# Reading a minibinder interface, one side chain at a time

Our target is a bacterial demethylrebeccamycin-D-glucose O-methyltransferase: MRDHSAAIAGYWDAAAASFDEEPDHGLRADATRAAWAALLRSWLPAPPAEVLDAGCGTGSLSLLLAEDGHRVVGVDLSQKMIQRARAKFAAAQVEGRFLVGDAAVPPADGTSFDAVLCRHLIWTLPDPVAALREWVARLRPGGRLVLVEGRWGRSGEGSAPYADGAGGLPWQAGVGAADLAACVRPLVAGLRIEPLSDVQDLWGGAAVSDERYALIGEAGEIRG

Our starting design is a 63-residue minibinder: SEEDKRRVMELNREAQEAVAAGDKARAIEAILQAIQIFKKNEGSFFRKMKMAVHYAWQRLQAQ

At the site, binder helix 2 lies against target H4, I8, Y11 and W12. Helix 3 also covers target W12 and reaches L77, W123 and W152, while helix 1 meets the target loop around L169.

Every structure and outcome here is a computed prediction, and none comes from an experiment. Each mutant changes one binder residue in the parent sequence, meaning the best design so far.

## 1. K48→N

Where does K48→N stand against the parent sequence in predicted binding? Level with it, so lysine stays. Both side chains rest against target W123 and W152 from helix 3, suggesting that this contact needs no positive charge. Binder Y55 loses its hydrogen bond to target D102 without evident penalty.

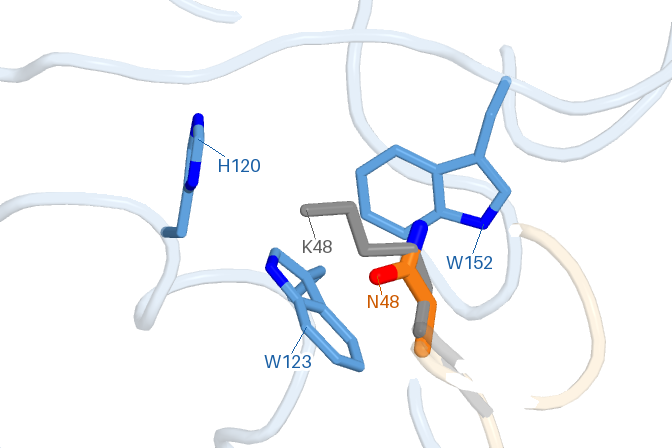
K48→N beside target H120, W123 and W152, with the old side chain gray, the new one orange and target residues blue. The close-ups each come from a single predicted structure, whose polar contacts are dashed; the text goes by what most predictions agree on, which may be fewer bonds.

## 2. R13→L

Does R13→L strengthen predicted binding? No, it stays about the same, and we keep arginine. On helix 1, arginine only skims the target loop, whereas leucine settles against its G168 and L169. A closer nonpolar contact need not improve a design.

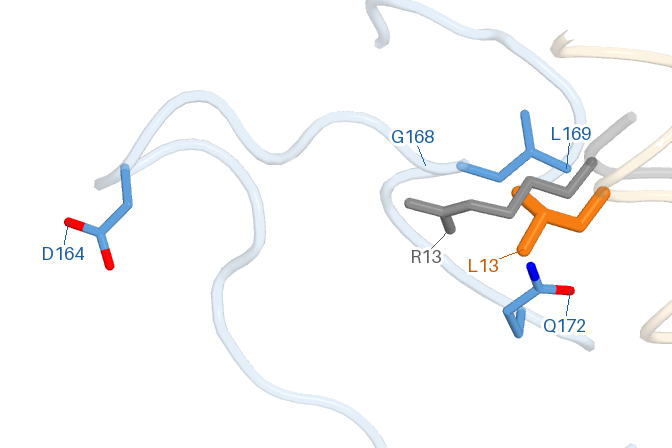
R13→L with target D164, G168, L169 and Q172.

## 3. F38→L

Does F38→L cost us anything? No, modelled binding holds, though without a gain we leave phenylalanine in place. From helix 2, the ring merely brushes target Y11 and W12, and leucine brushes Y11 alone. There seems to be little contact to lose.

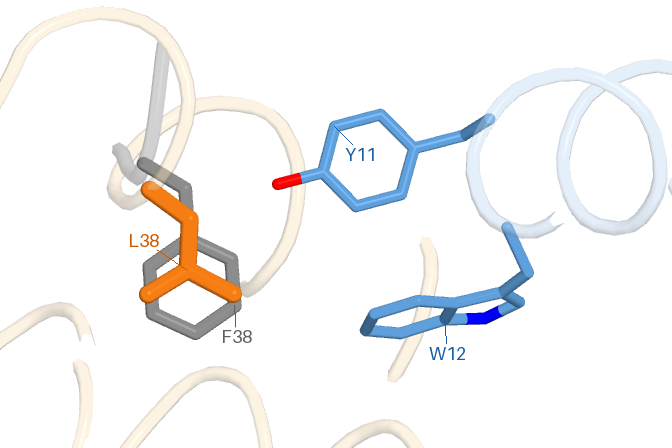
F38→L with target Y11 and W12.

## 4. K48→R

Does K48→R make this a better binder? No, it is predicted to be much the same, and lysine remains. Arginine keeps the contacts with target W123 and W152 and adds packing and a hydrogen bond with H120. However, its positive charge sits near target R212, which may offset the benefit.

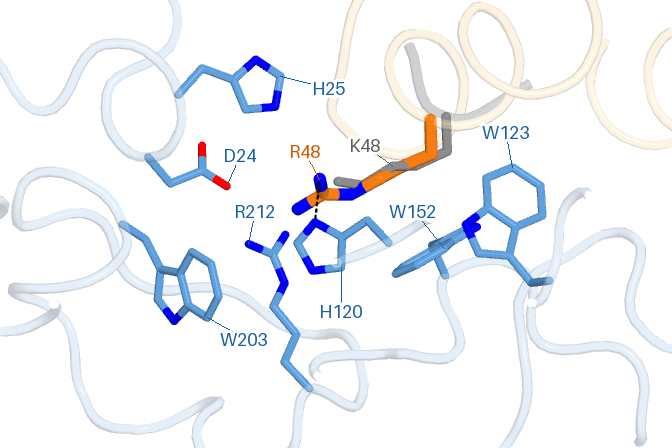
K48→R among target residues including H120, W123, W152 and R212.

## 5. M49→G

Where does M49→G place relative to the parent sequence? About even in predicted binding, so methionine stays. Its slight contacts with target W123 and Q172 disappear, while binder N12 gains contact with target L169. Glycine usually destabilizes helices, but no net penalty shows here in helix 3.

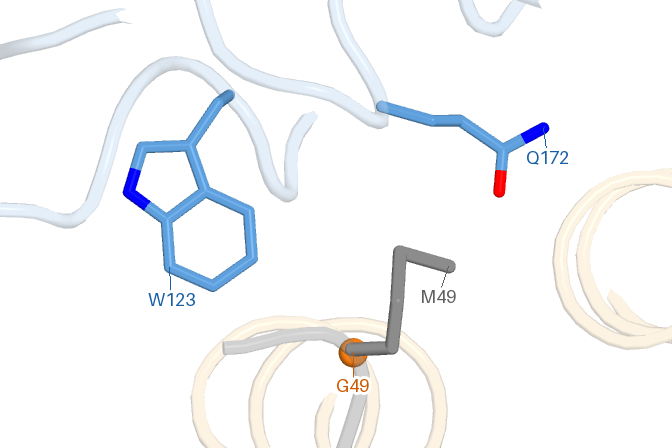
M49→G with target W123 and Q172.

## 6. L32→Y

Does L32→Y strengthen binding? Yes, predicted binding improves, and Y32 enters the parent sequence. Both residues lie against target H4 and I8 from helix 2, but tyrosine's broad ring may cover that helical surface better. Elsewhere, binder I28 now meets target H4, and binder S44 forms a hydrogen bond with target D210, so the benefit could be partly indirect.

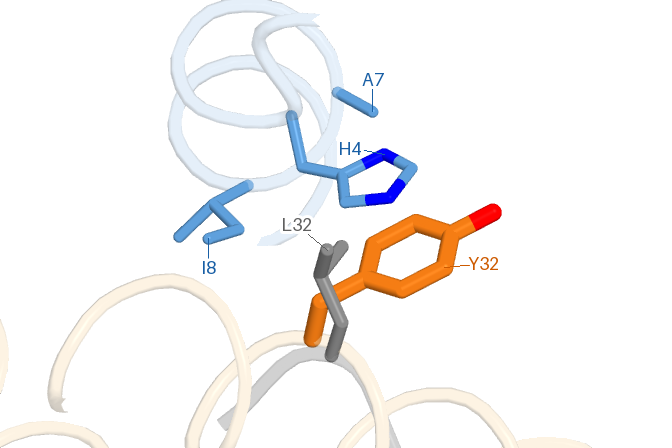
L32→Y with target H4, A7 and I8.

## 7. S44→A

Do we pay anything for S44→A? No, computed binding holds steady, and we continue with serine. Alanine lacks the hydroxyl that links this helix 3 position to target D210, and it only grazes D210 and R212. The new hydrogen bond therefore looks dispensable.

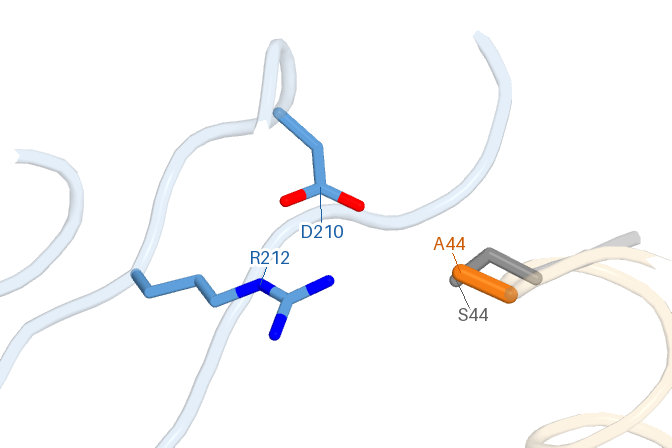
S44→A with target D210 and R212.

## 8. Q16→N

Does Q16→N give us a better binder? Yes, it is predicted to, and we carry N16 forward. Both amides rest against target L169 from helix 1, asparagine being one carbon shorter.

The differences appear elsewhere. Binder M9 gains a backbone hydrogen bond to target Q172, and binder S44 loses its bond to target D210. Binder Y55 switches its hydrogen bond from target D102 to D76, and its packing from L125 to L121. Perhaps the shorter side chain lets the binder seat differently, though we cannot credit any single contact.

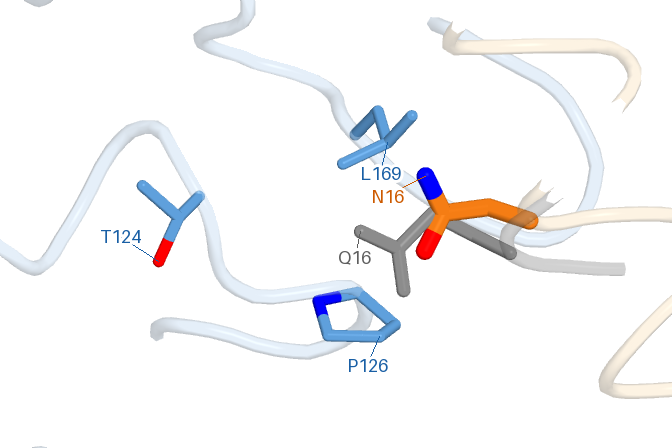
Q16→N with target T124, P126 and L169.

## 9. H54→L

How does H54→L compare with the parent sequence? The two are level in predicted binding, so histidine stays. Either residue sits against target W12 from helix 3, suggesting that an aliphatic side chain serves as well as a ring here. Meanwhile, binder M51 trades target W123 for F19.

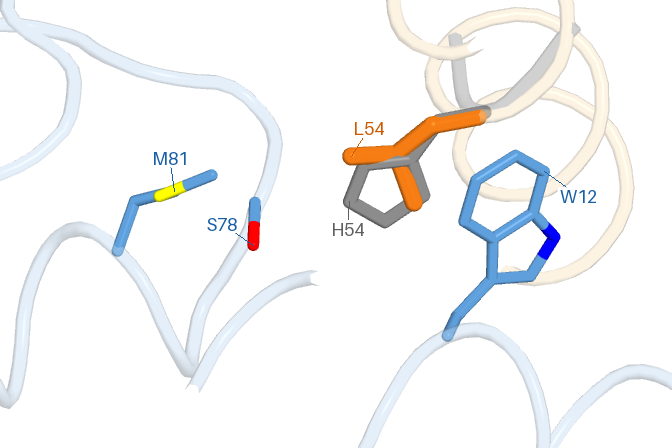
H54→L with target W12, S78 and M81.

## 10. Q58→R

Does Q58→R tighten binding? No, predicted binding weakens, and we keep glutamine. This helix 3 position contacts target L77 and S78 either way, but binder Y55 loses its hydrogen bond to target D76. The longer, charged side chain may disturb that neighboring arrangement.

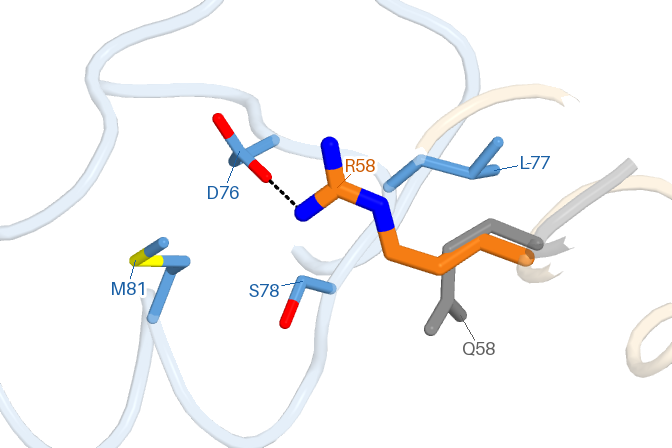
Q58→R with target D76, L77, S78 and M81.

## 11. E17→L

Does E17→L cost us any binding? No, the prediction is about the same, and glutamate remains. In the current parent sequence, this helix 1 residue has no consistent target partner, and leucine only just reaches target A166. The position seems too peripheral for added hydrophobicity to help.

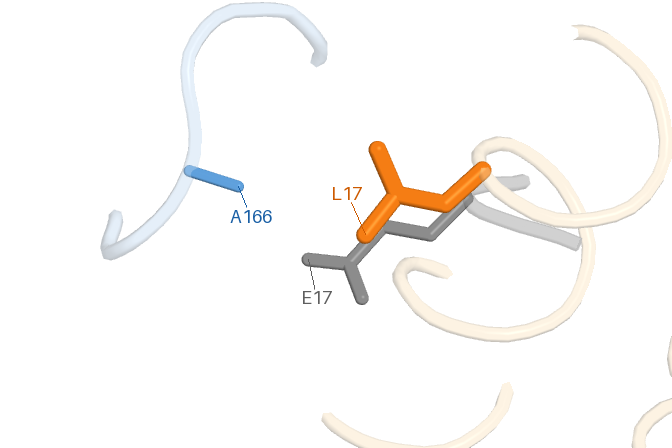
E17→L with target A166.

## 12. I31→R

Does I31→R make a better binder? No, it is predicted to make a far worse one, so isoleucine stays. Isoleucine on helix 2 nestles against target I8, which arginine hardly contacts. The likely trouble is a charge placed where nonpolar surfaces meet. Binder M9 also loses its packing against target Q172, and new contacts from binder N16, F38 and M51 do not compensate.

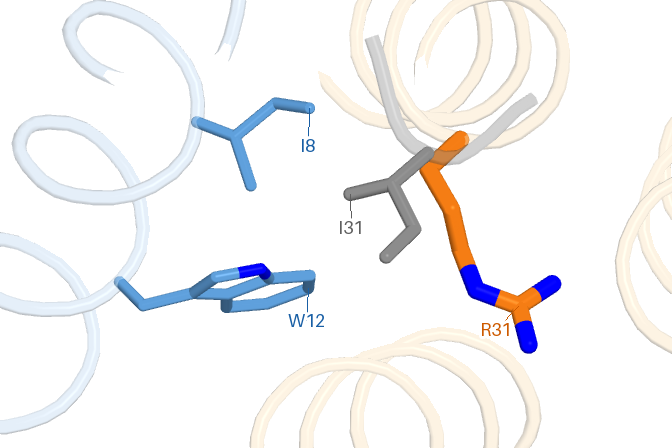
I31→R with target I8 and W12.

## 13. R59→L

Where does R59→L stand against the parent sequence? Behind it in predicted binding, so we retain arginine. From helix 3, arginine lies against target P126 and donates a hydrogen bond to the backbone of T124. Leucine cannot make that bond and contacts target L77 instead. Binder Y55 also shifts from target D76 and T124 back to D102 and L125. Losing arginine's hold on this region plausibly explains the decline.

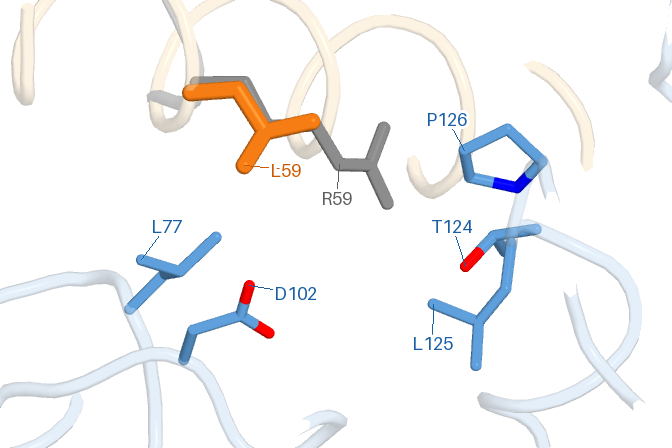
R59→L with target L77, D102, T124, L125 and P126.

## 14. S44→T

Does S44→T strengthen binding? Yes, modelled binding is stronger, and T44 joins the parent sequence. Serine now only grazes target D210 and R212, and threonine adds just a light touch on W152, which explains little.

Elsewhere, binder F45 meets target G153, and binder R13 gains contact with target Q172 and a hydrogen bond to the L169 backbone. Binder M51 leaves target W123. Threonine's extra methyl group may adjust how the binder sits against these loops.

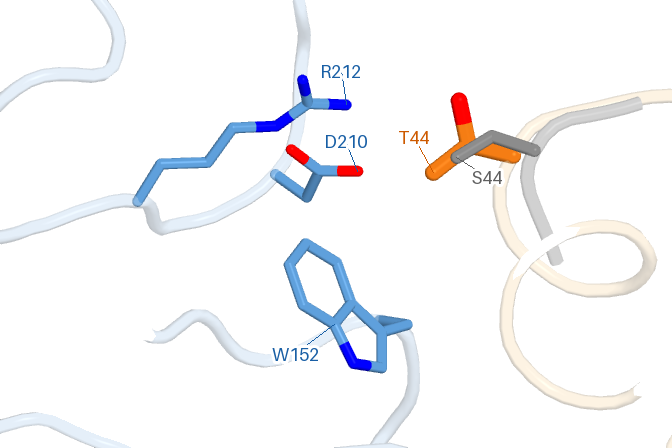
S44→T with target W152, D210 and R212.

## 15. V8→L

Is there a cost to V8→L? No, predicted binding holds, and we keep valine. Neither side chain makes consistent contact with the target from helix 1. Binder R13 loses its new contacts and M49 leaves target A173, while binder M51 and Y55 gain packing against target F19 and D76, respectively. These shifts may balance, or simply matter little.

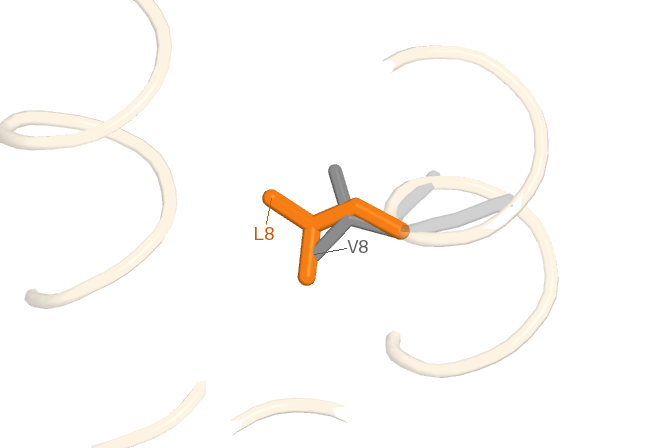
V8→L, with no target residue near enough to draw.

## What the target asks of a binder

The best design combines Q16→N, L32→Y and S44→T, and is predicted to bind far better than the start: SEEDKRRVMELNREANEAVAAGDKARAIEAIYQAIQIFKKNEGTFFRKMKMAVHYAWQRLQAQ

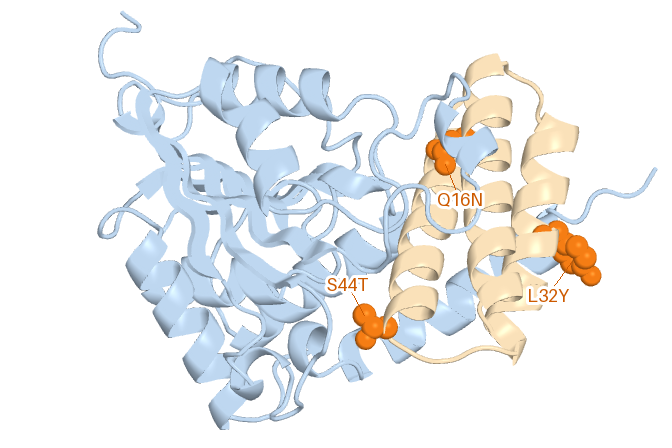
The final complex, with the target pale blue, the binder pale orange and side chains that differ from the start as orange spheres.

The predictions favor nonpolar and aromatic cover for the target's H4, I8, Y11 and W12. Binder I31 and Y32 have direct support from the mutants, while I35, V53 and W57 share that surface but are untested.

Along helix 3, they favor neutral glutamine over arginine at binder position 58, and arginine over leucine at 59. Binder Y55 lies against target L77, L121 and L125. Its hydrogen bond is back on target D102 in the final model, so the D76 pairing does not appear essential. Beside target W123 and W152, binder position 48 accepts lysine, asparagine or arginine.

Near the target loops, the models prefer a short amide at binder position 16 and threonine at 44, and they offer no reward for leucine at 8, 13 or 17. They argue against giving up the binder's arginine at 59, adding one at 58 and, above all, putting one at 31 in place of the hydrophobic contact with target I8.